# Reading a minibinder's interface with a bee-milk protein

Target, a bee-milk protein from Schizophora flies (possibly a single domain): MVAIGTVLCFFCCFNVTRAWLLAQCGLNESYRVLHLSTHFARVFLSITVESNNFPTLIETQWPDNYLPALAPILYPRREAHANGVHTDCGLIQQATWSQVDSLSRLWVMDMGWSGYNDQADQLTCNPKLLVFDLIRNNLEVLRIDCGKYIRADGNSQVLDIGLGPRTSPCGSEKFLYFVLSDDSHLYAYDILEQRWHHKQLKSKKYSTISEFLPIKPRDLTFNIGGEILISDEDGNLYTAPNIFHNSTLLRSDTIEMFLLGTLLGPTRGLMVDPYGILFYVVTKFGAVVRCEYKEHITTEDSEIIHMTSKNIQQIFFGSEGSVWLLSDRWLRPHDQCISDY

Starting minibinder, 94 residues: MSFFFFFDLGFSPSDAKKLLKLLEAFSKDSGPDFKKLQKLLKRLKFDNKKNKKFYLFVQRFLSQLEEAENPKERKRVIRFYIALLKHLLRRQER

Structure prediction before any mutation:
Amino acid sequence: MVAIGTVLCFFCCFNVTRAWLLAQCGLNESYRVLHLSTHFARVFLSITVESNNFPTLIETQWPDNYLPALAPILYPRREAHANGVHTDCGLIQQATWSQVDSLSRLWVMDMGWSGYNDQADQLTCNPKLLVFDLIRNNLEVLRIDCGKYIRADGNSQVLDIGLGPRTSPCGSEKFLYFVLSDDSHLYAYDILEQRWHHKQLKSKKYSTISEFLPIKPRDLTFNIGGEILISDEDGNLYTAPNIFHNSTLLRSDTIEMFLLGTLLGPTRGLMVDPYGILFYVVTKFGAVVRCEYKEHITTEDSEIIHMTSKNIQQIFFGSEGSVWLLSDRWLRPHDQCISDY
Amino acid sequence: MSFFFFFDLGFSPSDAKKLLKLLEAFSKDSGPDFKKLQKLLKRLKFDNKKNKKFYLFVQRFLSQLEEAENPKERKRVIRFYIALLKHLLRRQER
Repeated sequence: MVAIGTVLCFFCCFNVTRAWLLAQCGLNESYRVLHLSTHFARVFLSITVESNNFPTLIETQWPDNYLPALAPILYPRREAHANGVHTDCGLIQQATWSQVDSLSRLWVMDMGWSGYNDQADQLTCNPKLLVFDLIRNNLEVLRIDCGKYIRADGNSQVLDIGLGPRTSPCGSEKFLYFVLSDDSHLYAYDILEQRWHHKQLKSKKYSTISEFLPIKPRDLTFNIGGEILISDEDGNLYTAPNIFHNSTLLRSDTIEMFLLGTLLGPTRGLMVDPYGILFYVVTKFGAVVRCEYKEHITTEDSEIIHMTSKNIQQIFFGSEGSVWLLSDRWLRPHDQCISDY
Repeated sequence: MSFFFFFDLGFSPSDAKKLLKLLEAFSKDSGPDFKKLQKLLKRLKFDNKKNKKFYLFVQRFLSQLEEAENPKERKRVIRFYIALLKHLLRRQER
């Protein structure tokens, strides 16, 4: 073992050579960062505060050695936020996730709000997706009500969400996907056709069972060929062809998934690099894990590549393909050793 | 959950390999006796209290095994420590 301070470059058009403490962006200790996304030097943070959900979506920029930490800016602007007053459901209530698509548009999941006012009337703002054009002055270009499938009252939680594969190297993403707690379905929103699809996930988990049984998904990603990859609450990994890209197969109400095998535990942040290598987090143990994809996966195919005593909220790929993590209040490459203790 | 960060093995590869073999055998048991494993780990910890890093490793493992709420979670802890021991052994060989 050698804890070499190897400097890894983050090539999303912004060469960050070292770990970065998020407090330098003006976030005090009462804030929890839920998720981040980036577009070149721009960083979009979904955050929460213990007593309310304001601020909930901020923008900052990736620091370098010569620039001081920047004060956070409410994204896209202060007037777009509910600011703890949940009377205008058109405003951002509780941003929990964001992702930049191939058209330089920021997708934001707003989980809405549910509660009572002084008159004991129940007030509900449905979860929604908001899309902002990063090139055209952060103009909101799309708004999608998710209330048909996602409840604001907390009884149904989005366990994972993400943009699917592009239709071609020069194309754009065709669907946005998500999976919910206590639900065996994969939901897909057709971006161009503006239409919802959902299909039940099923698998033959044992060779002796003639029936497909529902899968309770936890994590979702796509392999380099566009195949659907799902991990479940027990740490099993499944695959299927992406039937949403085949108009004939869209008529089916189910996706029959093939069981690939077993991971080290229930996952978070499941993702695939350009070489087909799986990466995931086992949050209970603070472990970032690498797993080579193949038809029969055992725990021996999983290799721990990083461990920390801190909570790991997210992993993501840097521009050169290195694995980075958002852990506690740090952004860093997985192989950079810093004082965790 | 707080977890001791293990840069390297810090104790004999022989002890690590013996623990690994024990855990691998235990993980293949269709109806594992977790109380027996806990007793073995407590004895192993006591017998090696002078080997500080091995003691801490076993103490942490035992603590996480005892915190597990059901047999499924206990199996996950065992599987994870198998992977951890393999990870640390590989790092020592490099």

The site combines the target's hydrophobic Leu264, Phe285, Ile304 and Met307 with its acidic Asp234, Glu300 and Glu303. The binder initially meets it through helix 4, helped by helix 3 and the N-terminal loop.

All structures and binding effects here come from computation, not experiment. Each design alters the template, meaning the best design so far, and is compared with it.

## Helix 4 and its flanks

Problem: Is A83D bad news for binding?

Solution: Yes, predicted binding is far worse. The binder's Ala83 rests against the target's Leu264, and with aspartate no reliable binding position emerges. Burying a charge against leucine is probably too costly. Ala83 stays.

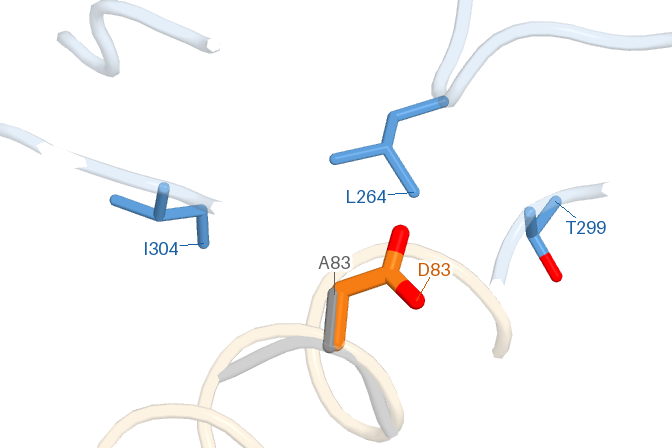
A83D laid onto the template's pose near the target's Leu264, Thr299 and Ile304, with the old side chain gray, the new one orange and target residues blue. In every panel, a dashed line is a polar contact in that particular model; the text goes by what most predictions agree on, which may be fewer bonds.

Problem: What does F5Y do to binding?

Solution: Nothing notable; predicted binding holds steady. The binder shifts, and its loop residue 5 trades the target's Tyr341 for Ser309. Either aromatic ring seems acceptable, and the template keeps Phe5.

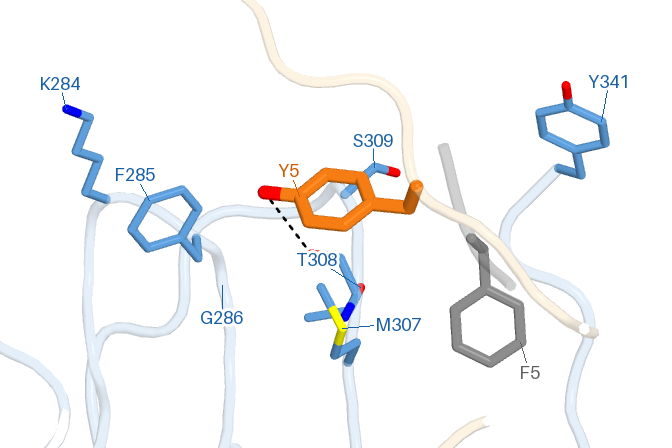
F5Y with the target's Met307, Ser309 and Tyr341.

Problem: How does Q64N alter the interaction?

Solution: The predicted interaction is enhanced, and this design becomes the template. Gln64 in helix 3 lies against the target's Phe285, whereas asparagine only grazes Phe285 and Lys284. Lighter contact does not itself explain the gain, though the shorter amide may let the binder settle better as it shifts.

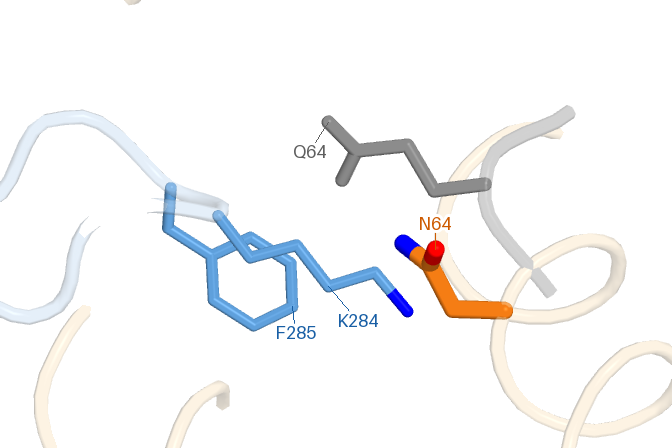
Q64N with the target's Lys284 and Phe285.

## Along helix 4

Problem: Should K72H go into affinity maturation?

Solution: It is optional; predicted binding seems unaffected. The starting design's salt bridge from Lys72 to the target's Asp234 is absent in this template, so there is apparently little to lose. Histidine finds no lasting partner either, although the binder moves. Lys72 stays.

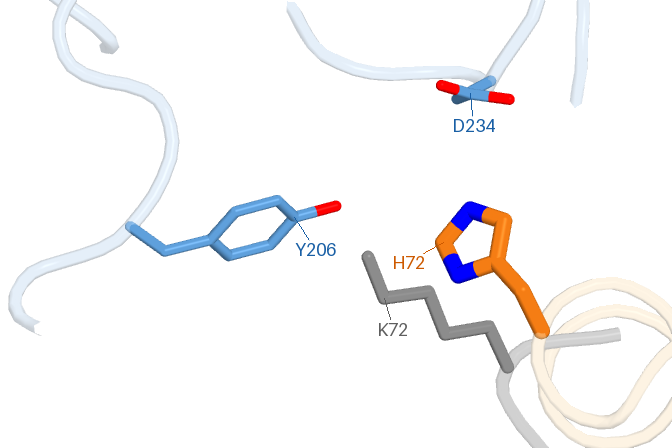
K72H with the target's Tyr206 and Asp234.

Problem: Does F80L give better affinity than the template has?

Solution: No, predicted affinity is about equal. The binder's Phe80 spans the target's Leu264, Phe285, Ala287, Ile304 and Met307. Leucine meets Pro266 and Phe285, with the binder docked differently. That rearrangement may compensate for the smaller side chain, so the two need not be interchangeable in one pose. Phe80 stays.

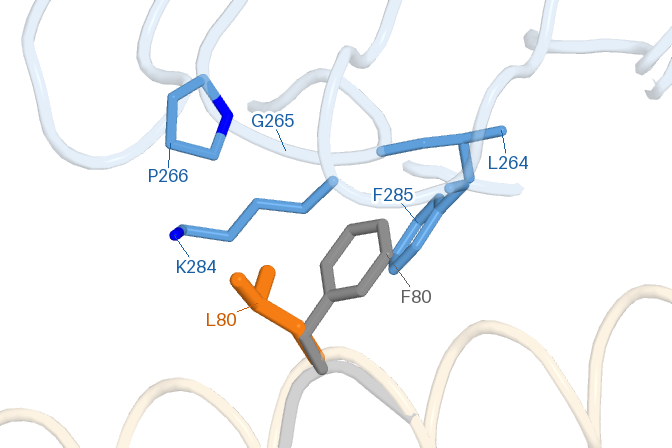
F80L with the target's Leu264, Pro266 and Phe285, the old binder laid onto the new pose.

Problem: What would you anticipate from H87R?

Solution: A decline in predicted binding. The binder's His87 hydrogen-bonds to the backbone of the target's Ile304 and lies against Ile304 and Ile305. In a shifted pose, arginine keeps both Ile304 interactions but loses Ile305. A flexible, charged chain may cover this surface less well than a ring, and the change is dropped.

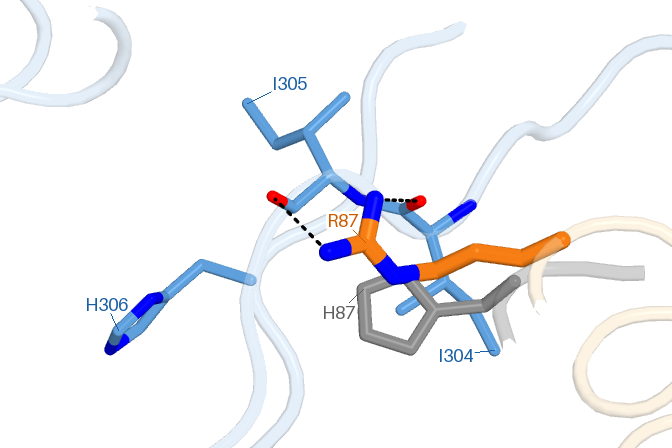
H87R with the target's Ile304, Ile305 and His306.

## The N-terminal loop and the helices

Problem: Is F3A bad news for binding?

Solution: No, it is predicted to be neither good nor bad. The binder's Phe3 only brushes the target's Ser309 in this template, and alanine has no persistent contact after the binder shifts. The ring seems to contribute little, but the template is left as it is.

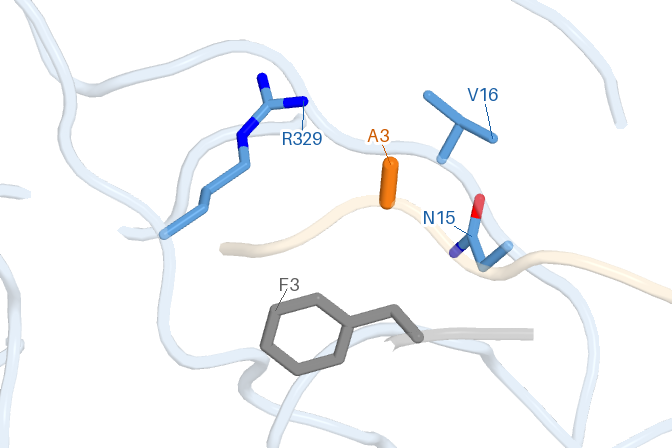
F3A with the target's Asn15, Val16 and Arg329, the old binder laid onto the new pose.

Problem: What does E67K do to binding?

Solution: It weakens predicted binding. The pose moves, but neither side chain at this helix 3 position holds a stable contact, so contacts do not explain the loss. One possibility is that lysine repels the target's nearby Lys284. Glu67 stays.

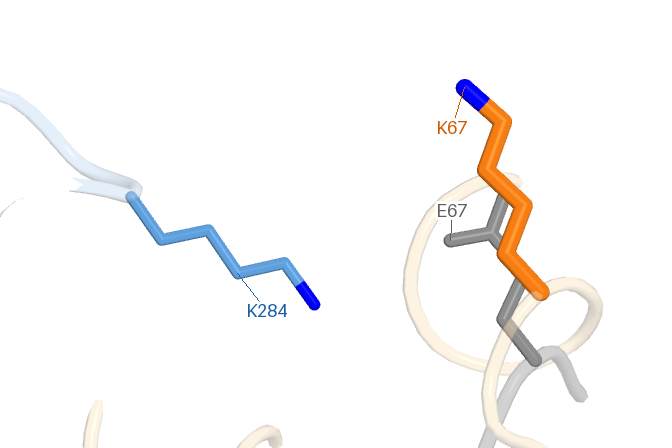
E67K with the target's Lys284.

Problem: How do F5R and L84W together alter the interaction?

Solution: The predicted interaction is diminished, with no dependable docking arrangement. In the template, Phe5 lies against the target's Thr308 and Ser309, and Leu84 against its Met307. Arginine replaces a ring with a charge, while tryptophan may crowd the interface. Either or both could be responsible, and neither is kept.

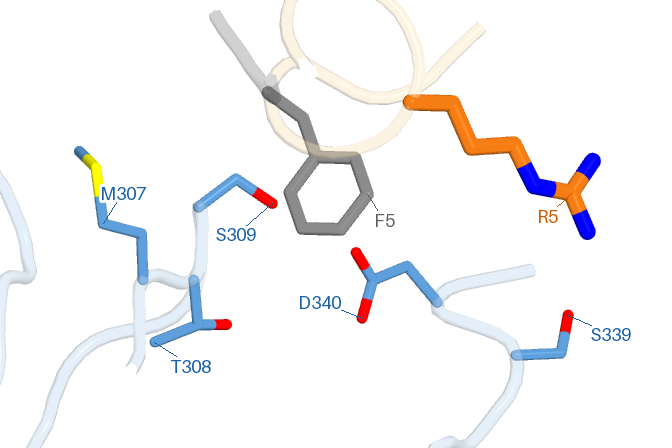
F5R laid onto the template's pose near the target's Met307, Thr308 and Ser309.

## Helix 4 and the neighbouring loop

Problem: Should R76I and H87F go into affinity maturation together?

Solution: Yes; they boost predicted binding, and both enter the template. The binder's Arg76 forms a salt bridge and a backbone hydrogen bond with the target's Asp234, whereas isoleucine nestles against Asp234 and Pro266. Phe87 gives up histidine's hydrogen bond but keeps the target's Ile304 and Ile305 and adds Met307.

As the binder shifts, its Lys86 pairs with the target's Glu300, and its Phe80 leaves the target's Leu264. Added nonpolar packing plausibly outweighs the lost polar bonds, but neither change can be credited alone.

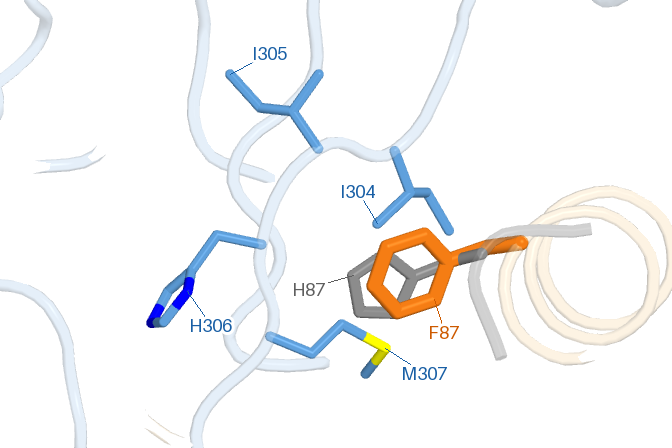
H87F with the target's Ile304, Ile305, His306 and Met307.

Problem: Does K72H give better affinity than this template has?

Solution: No, predicted affinity is poorer. The binder's Lys72 now touches the target's Asp234 and forms a salt bridge with it, while histidine holds no regular contact. The shifted binder's Arg79 gains the target's Leu264 and a hydrogen bond to the Leu263 backbone, apparently too little to replace the charge pair. Lys72 stays.

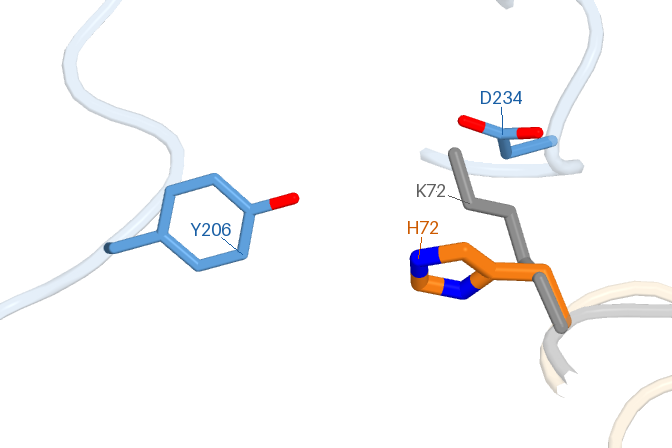
K72H with the target's Tyr206 and Asp234.

Problem: What would you anticipate from V77M?

Solution: A decline in predicted binding. The binder's Val77 just reaches the target's Phe285, and methionine presses against it more fully. However, the binder moves, separating its Ile76 from the target's Pro266 and its Lys86 from the target's Glu300. The longer side chain may wedge the helix out of place, so Val77 stays.

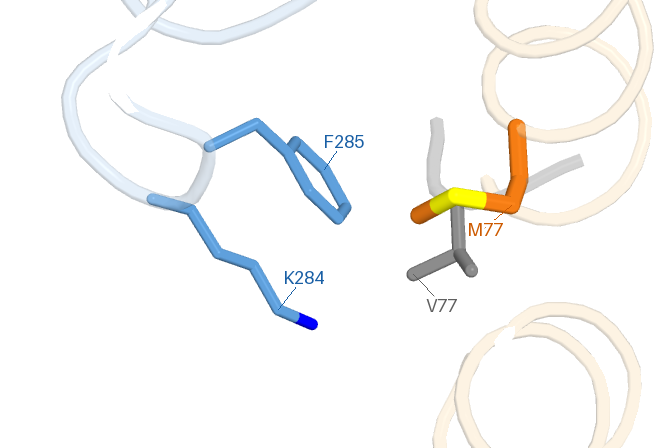
V77M with the target's Lys284 and Phe285.

Problem: Is F3L bad news for binding?

Solution: No, predicted binding is about the same. The binder's Phe3 has no lasting contact here, and leucine merely skims the target's Phe285 and Ser309. With the accompanying shift, the binder's Arg79 gains a hydrogen bond to the target's Leu263 backbone, while its Arg90 loses one to the target's Ile304 backbone. These may offset each other, and Phe3 stays.

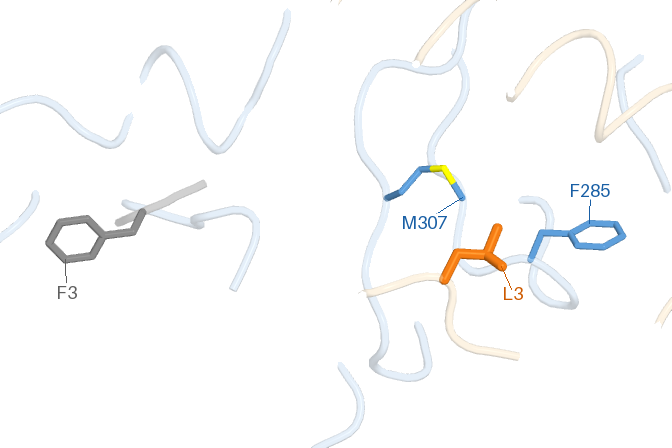
F3L with the target's Phe285 and Met307, the old binder laid onto the new pose.

## Helix 4 at the edges of the site

Problem: What does R79G do to binding?

Solution: It strengthens predicted binding, and this design becomes the template. The binder's Arg79 leans on the target's Thr262 and Thr299, while glycine only grazes Leu264 and Thr299. Glycine usually destabilizes a helix, but removing bulk may let this one seat better.

In the adjusted pose, the binder's Asn64 meets the target's Phe285, and its Glu67 forms a salt bridge with the target's Lys284. The binder's Lys72 exchanges its salt bridge with Asp234 for a hydrogen bond to the target's Asn236. The binder's Ile76 and Ala83 lose the target's Pro266 and Leu264, respectively.

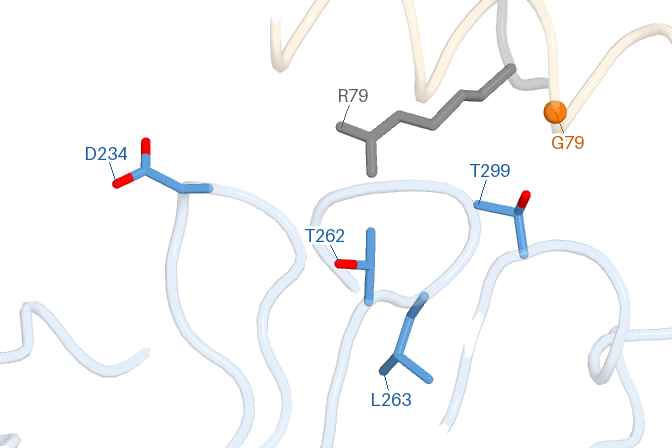
R79G with the target's Thr262, Leu263 and Thr299.

Problem: How does K72H alter the interaction on this template?

Solution: The predicted interaction is enhanced, and the change is kept. The binder's Lys72 touches the target's Asp234 and hydrogen-bonds to Asn236 and Thr262. Histidine keeps the Asn236 bond, adds one to the Asp234 backbone and rests on Thr262. Its polar ring seems to fit this niche, with no salt bridge to sacrifice. The same change was neutral and then harmful earlier, so its value appears to depend on how the helix sits.

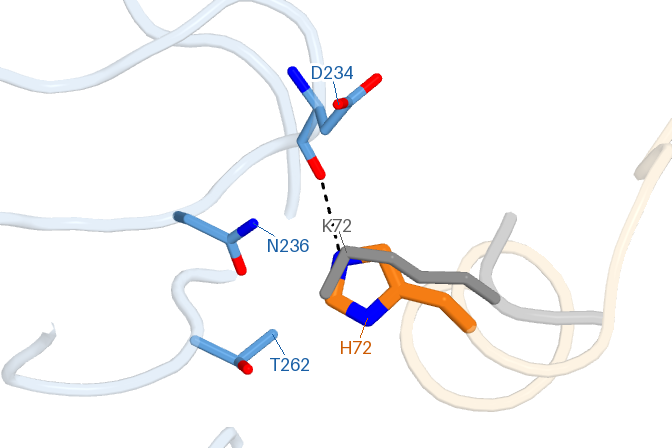
K72H with the target's Asp234, Asn236 and Thr262.

Problem: Should R90K go into affinity maturation?

Solution: It is optional; predicted binding seems unaffected. Lysine preserves the salt bridge from the binder's Arg90 to the target's Glu303, but loses the packing there and a hydrogen bond to the Ile304 backbone. The binder's Phe7 also leaves the target's Met307. The charge pair may be what matters most, and Arg90 stays.

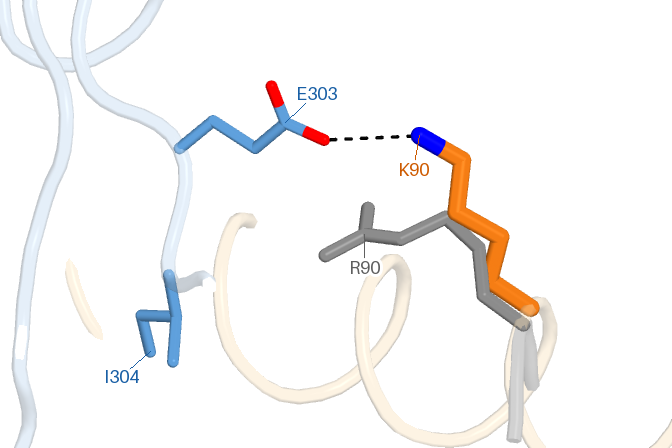
R90K with the target's Glu303 and Ile304.

## The whole interface

The best design carries Q64N, K72H, R76I, R79G and H87F. Its predicted binding is far better than the starting design's, and its interface is modelled with confidence.

Final sequence: MSFFFFFDLGFSPSDAKKLLKLLEAFSKDSGPDFKKLQKLLKRLKFDNKKNKKFYLFVQRFLSNLEEAENPHERKIVIGFYIALLKFLLRRQER

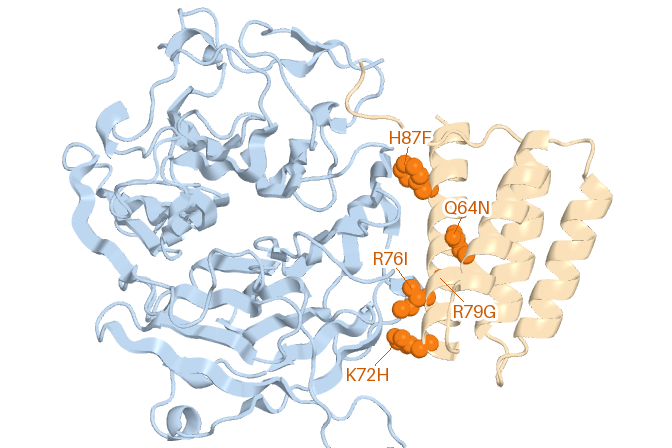
The final complex, with the target pale blue, the binder pale orange and side chains that differ from the start as orange spheres.

The predictions favor a nonpolar face on helix 4. The binder's Phe80 covers the target's Leu264, Phe285, Ala287 and Ile304, and its Phe87 lies along the target's Ile304 to Met307. Between them, the binder's Ala83 meets Ile304 and its Leu84 meets Met307, while its Ile76 rests on the target's Thr262 and Leu264. Ile76 and Phe87 are supported only as a pair.

Around that face, the predictions favor matched polar side chains on the binder: a short amide at 64 by the target's Phe285, an acid at 67 for its Lys284, and a positive charge at 90 for its Glu303. Histidine at 72 suits the target's Asp234 and Asn236 once glycine occupies 79. In the binder's loop, position 5 accepts phenylalanine or tyrosine, and position 3 is tolerant.

The binder changes that the predictions disfavor are aspartate at 83, arginine at 87, lysine at 67, methionine at 77, and arginine at 5 combined with tryptophan at 84.